User: The target is the Mur ligase C-terminal domain-containing protein from Pseudomonas.

Target sequence: MPGKRLAVFGLLADKDLEGVIGCLKGAVRHWAVAPLDTPRARPVEDLQQALENLGAPVASYSSVAAALEAQCAQATADDEILLFGSFYCVAEALEWLARRSTEEAAHGNAG

Starting minibinder: SPSEEELRARLLARPEEDIDPAAREISELLEKSGEPFLWIIIRRADGSSPSPAWEARLYATDPFRQ

All structures here are computed, so every effect on binding is a prediction rather than a measurement.

With the starting binder as the reference, is a variant with proline in place of Ala53 likely to gain or lose affinity?

Reply: Likely neither; affinity probably holds. Neither residue makes steady contact with the target from this loop, which may explain the tolerance. The reference stays.

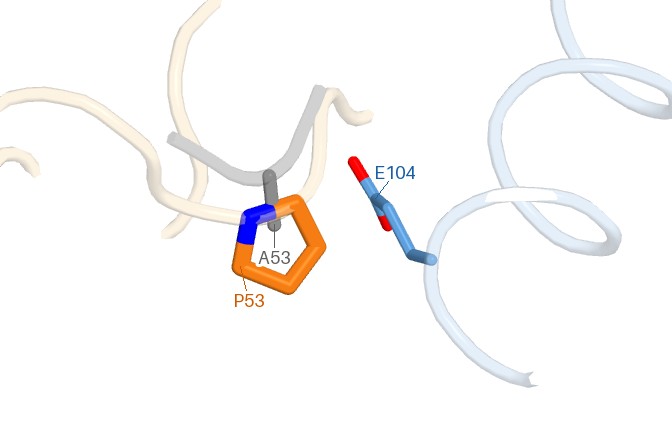
Proline in place of Ala53 near target Glu104, with the old side chain gray, the new one orange and target residues blue. In every panel, a dashed line is a polar contact in that particular model; the text goes by what most predictions agree on, which may be fewer bonds.

User: Characterise the effect of isoleucine in place of Leu38.

Reply: Neutral: predicted binding is about the same, so Leu38 stays. Isoleucine, similarly hydrophobic, keeps this first-strand position against target Phe87 and also reaches Val90, to no evident benefit.

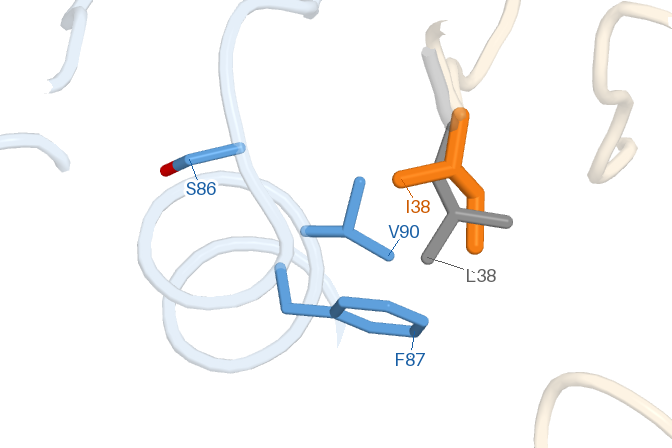
Isoleucine in place of Leu38, with target Phe87 and Val90.

User: What happens to affinity with leucine in place of Trp39?

Reply: Predicted affinity holds steady, and the reference stands. On the first strand, tryptophan covers target Leu82 and Phe84, whereas leucine reaches only Leu82. New contacts elsewhere, including binder Ile41 with target Leu82, may compensate.

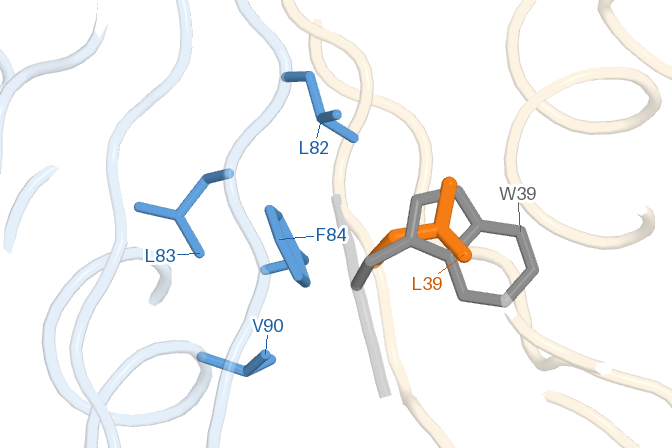
Leucine in place of Trp39, with target Leu82 and Phe84.

User: Would a variant with aspartate in place of both Ile26 and Glu35 bind more weakly or more strongly?

Reply: Far more weakly, the predictions say, so neither is kept. On the second helix, Asp26 forms a salt bridge with target Arg5 but gives up hydrophobic contact with Leu82. In the following loop, Asp35 loses the salt bridge to target Lys15 and the hydrogen bond to Asp16's backbone. The binder also shifts, and this variant cannot separate the two effects.

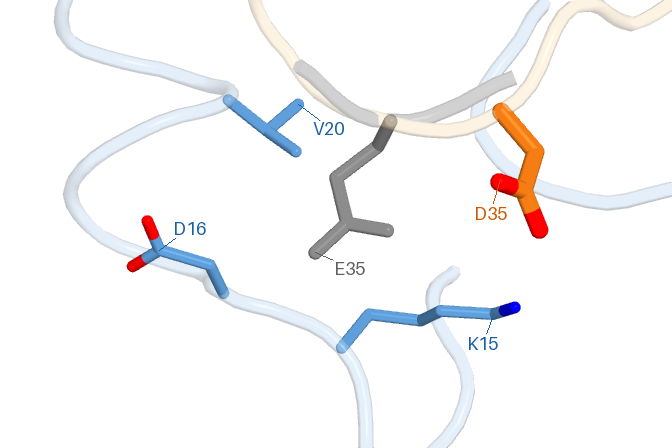
Aspartate in place of Glu35, with target Lys15 and Asp16.

User: Assess a variant with tyrosine in place of Leu38 and glycine in place of Ala56.

Reply: Affinity is expected to hold, leaving the reference unchanged. Tyrosine trades target Phe87 for Val90, perhaps an even exchange, while position 56 on the second strand only grazes target Leu97 either way.

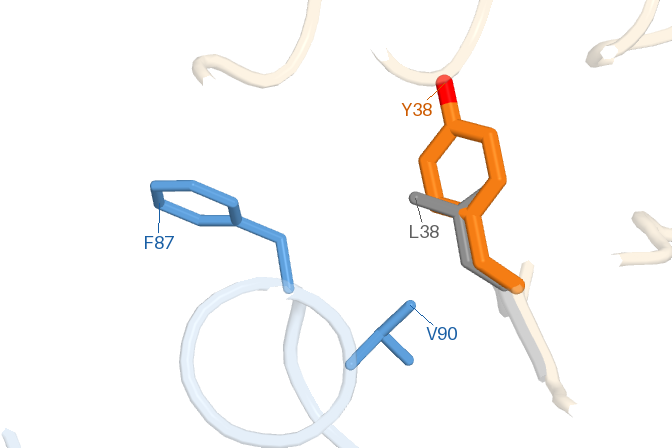
Tyrosine in place of Leu38, with target Phe87 and Val90.

User: Characterise the effect of arginine in place of Glu35 with leucine in place of Trp54.

Reply: Neutral in the predictions, so neither is adopted. Arginine turns the salt bridge with target Lys15 into a meeting of like charges. Leu54, on the second strand, keeps target Cys72 and adds Trp96 and Arg100, possibly offsetting any repulsion.

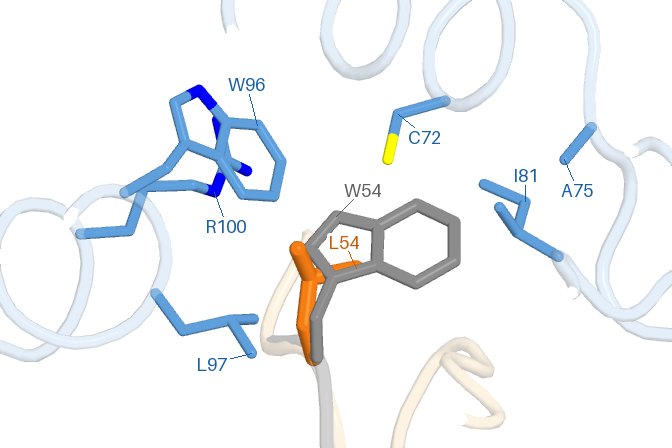
Leucine in place of Trp54, with target Cys72, Trp96 and Arg100.

User: What happens to affinity with proline in place of Phe37?

Reply: Predicted affinity falls, so Phe37 stays. Its ring reaches from a loop to target Leu11, Val20, Phe84 and Gly85. Proline makes no lasting contact, probably leaving that hydrophobic patch uncovered.

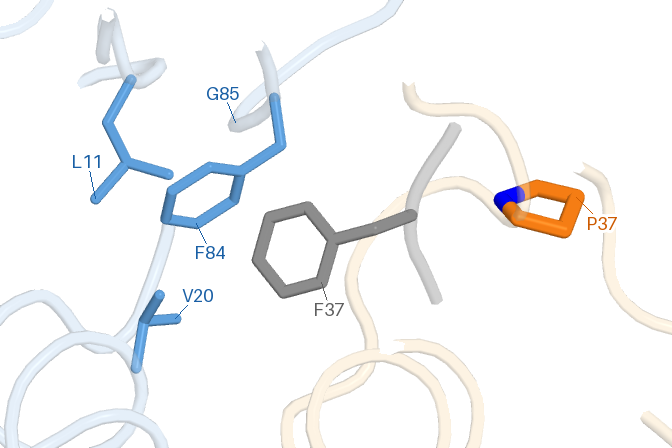
Proline in place of Phe37, with target Leu11, Val20, Phe84 and Gly85.

User: Would glutamate in place of Ile26 make binding weaker or stronger?

Reply: Weaker, by prediction, and it is dropped. Glutamate still lies against target Arg5 and Leu82 and forms a salt bridge with Arg5, but binder Glu25 loses its own. The new charge also sits near target Glu80, so an uncharged side chain seems better suited.

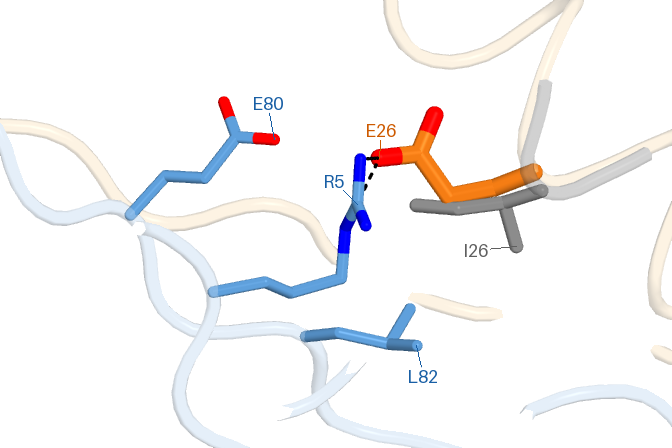
Glutamate in place of Ile26, with target Arg5, Glu80 and Leu82.

User: Is a variant with isoleucine in place of Glu35 and phenylalanine in place of Trp54 likely to gain or lose affinity?

Reply: It is predicted to gain, and becomes the reference. Ile35 gives up the polar links to target Lys15 and Asp16 and just brushes Val20. Phe54 keeps target Cys72 and adds Arg100, while binder Ala56 and Leu58 settle against target Leu97 and Leu94. A smaller ring may let the second strand sit closer, but similar contacts appear in the neutral Leu54 variant, and neither replacement can be credited alone.

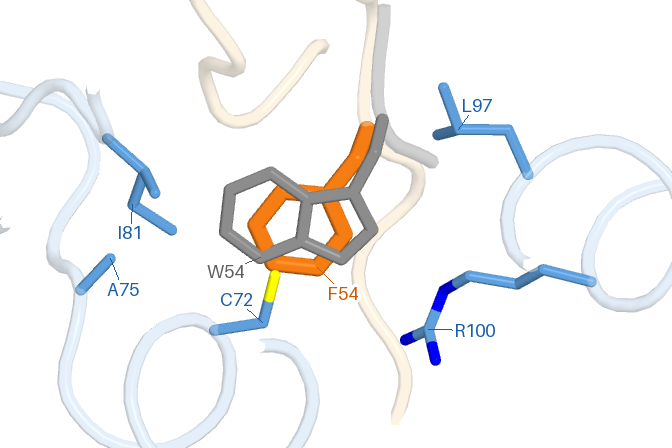
Phenylalanine in place of Trp54, with target Cys72, Leu97 and Arg100.

User: Characterise the effect of leucine in place of Arg43.

Reply: Strongly unfavourable: modelled binding suffers greatly, so Arg43 stays. The first strand loses its salt bridge to target Glu80. Leucine instead meets target Ile81 and Leu97, with a backbone hydrogen bond to Ile81, and the binder moves. The charge pair plausibly keeps the strand aligned.

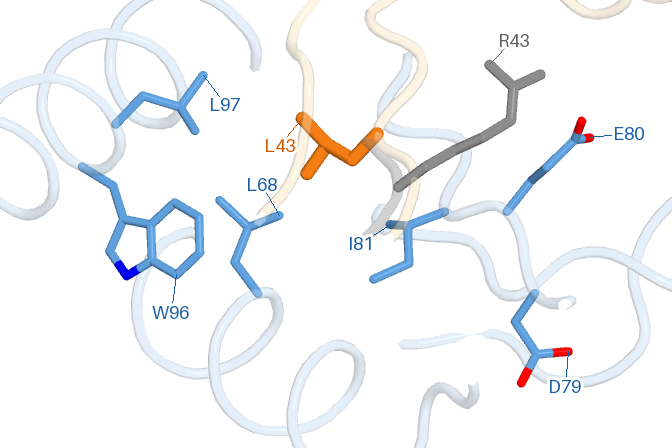
Leucine in place of Arg43, with target Glu80, Ile81 and Leu97.

User: What happens to affinity with phenylalanine in place of Trp39?

Reply: Predicted affinity rises, making this the reference. Unlike leucine, phenylalanine retains both target Leu82 and Phe84. Binder Ile40 and Ile42 gain contact with target Leu97 and Ile81, although binder Leu58 leaves target Leu94. The compact ring may seat the strand better while still spanning the patch.

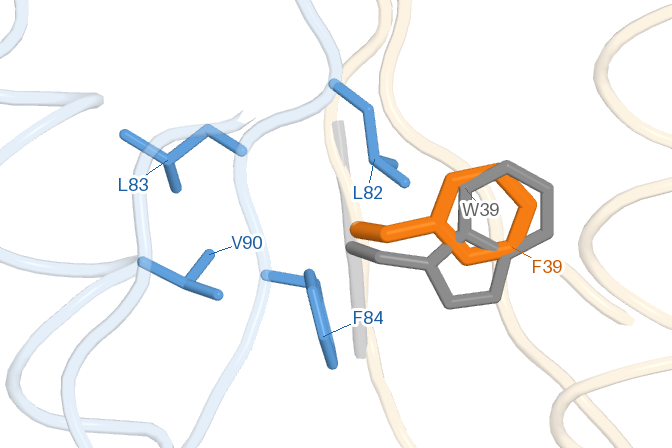
Phenylalanine in place of Trp39, with target Leu82 and Phe84.

User: Would tyrosine in place of the binder's Leu11 weaken or strengthen binding?

Reply: Weaker binding is expected, so leucine stays. Neither residue steadily touches the target from the first helix. Binder Ile40 loses target Leu97 while binder Leu7 gains target Phe87, but the contacts offer no clear explanation.

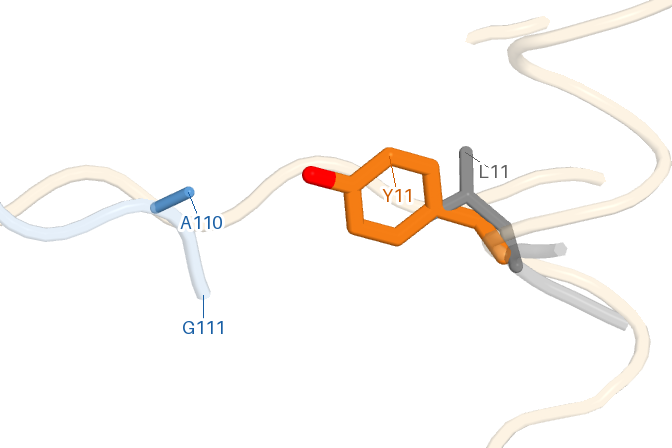
Tyrosine in place of binder Leu11, with target Ala110 and Gly111.

User: Assess whether arginine in place of Leu29 is likely to raise or lower affinity.

Reply: Likely neither; computed affinity holds, as does the reference. From the second helix, arginine preserves contact with target Leu24, adds Ala27 and hydrogen-bonds to the backbones of Cys23 and Lys25. Those bonds may only repay the cost of shedding water.

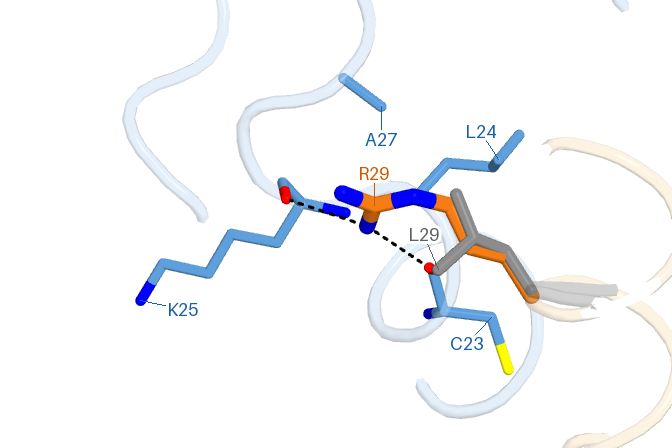
Arginine in place of Leu29, with target Cys23, Leu24, Lys25 and Ala27.

User: Characterise the effect of leucine in place of Ile40.

Reply: Unfavourable: predicted binding suffers, and Ile40 stays. Leucine keeps the backbone hydrogen bond to target Leu83 and contacts with Leu83, Val90 and Leu94, but misses Leu97. Isoleucine branches nearer the backbone, which generally suits strands and may fit this surface better.

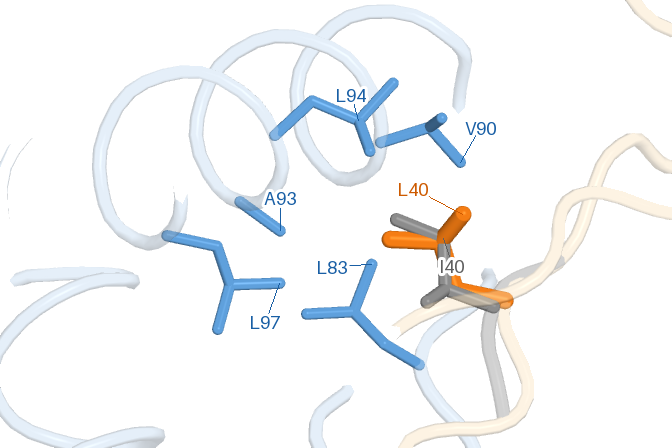
Leucine in place of Ile40, with target Leu83, Val90, Leu94 and Leu97.

User: What happens with leucine in place of Phe37 and asparagine in place of Ala53?

Reply: Modelled affinity falls, so neither is kept. Leucine only skims target Val20, Phe84 and Gly85, where the ring rests firmly. Position 53 hardly reaches target Glu104 either way, so losing the ring is the likelier cause, though it is not isolated.

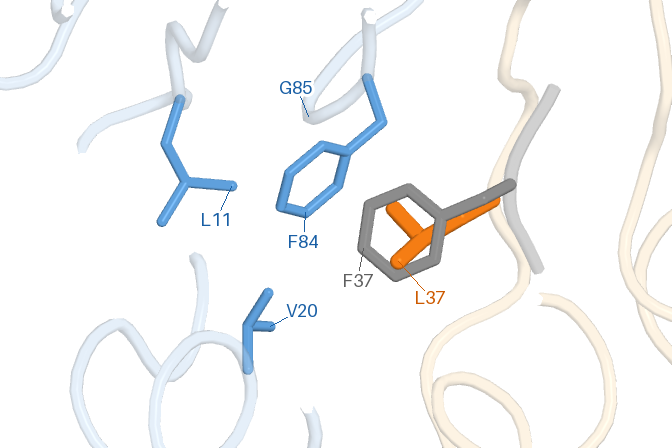
Leucine in place of Phe37, with target Val20, Phe84 and Gly85.

User: Would a variant with aspartate in place of Phe37 bind more weakly or more strongly?

Reply: More weakly, by prediction, and the reference stands. Aspartate touches target Ser86 and hydrogen-bonds to its backbone, but abandons Val20, Phe84 and Gly85. That polar link apparently cannot replace the ring's hydrophobic cover.

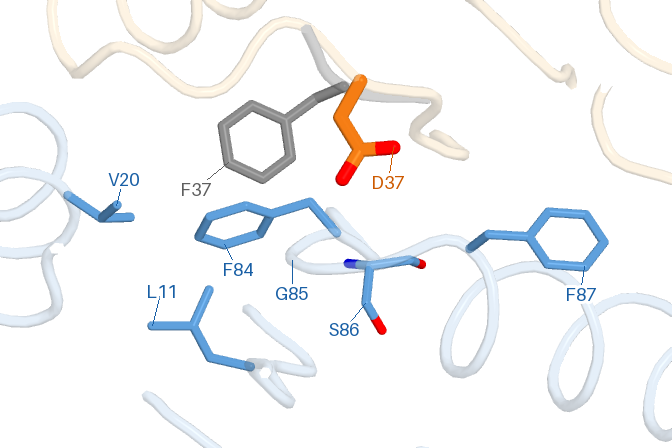
Aspartate in place of Phe37, with target Val20, Phe84, Gly85 and Ser86.

User: Assess a variant with arginine in place of Lys32 and leucine in place of Ile40.

Reply: It is expected to lose affinity and is set aside. On the second helix, either residue at 32 scarcely meets target Cys23. Leu40 again misses target Leu97, and its result alone suggests it accounts for the loss.

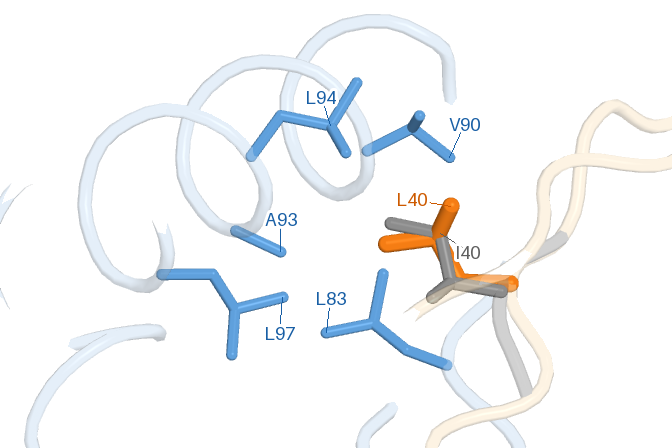
Leucine in place of Ile40, with target Leu83, Leu94 and Leu97.

User: Which design comes out best overall?

Reply: The one with isoleucine in place of Glu35 and phenylalanine in place of both Trp39 and Trp54. It is predicted to bind far better than the starting binder, with a confidently modelled interface.

Final sequence: SPSEEELRARLLARPEEDIDPAAREISELLEKSGIPFLFIIIRRADGSSPSPAFEARLYATDPFRQ

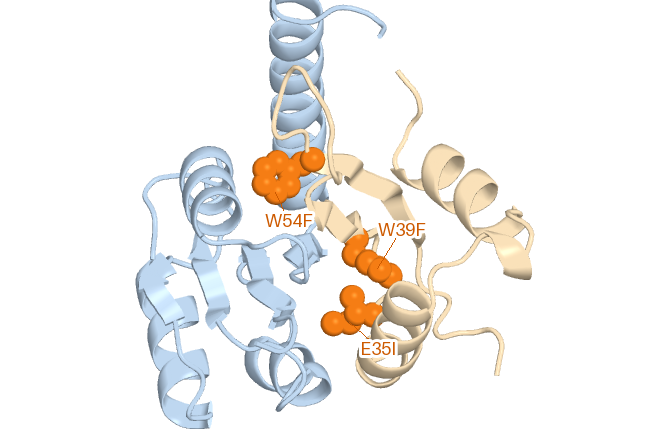
The final complex, with the target pale blue, the binder pale orange and the replaced side chains as orange spheres.

User: What does this target want from a binder?

Reply: The predictions favour a strand whose Ile40 and Ile42 pair by backbone hydrogen bonds with target Leu83 and Ile81, with binder Arg43 bridging to target Glu80. Around it they favour well-fitted hydrophobic side chains: an aromatic ring at 37 over target Val20, Phe84 and Gly85, phenylalanine at 39 across target Leu82 and Phe84, isoleucine at 40 reaching target Leu97, and isoleucine at 26 beside target Leu82. Binder Ile35 and Phe54 are favoured as a pair, while positions 29, 38 and 53 appear more tolerant.

They argue against an acid at binder position 26, leucine at 40 or 43, tyrosine at 11, and removing the ring at 37. Extra polar bonds do not in themselves improve predicted binding, particularly when they cost hydrophobic contact.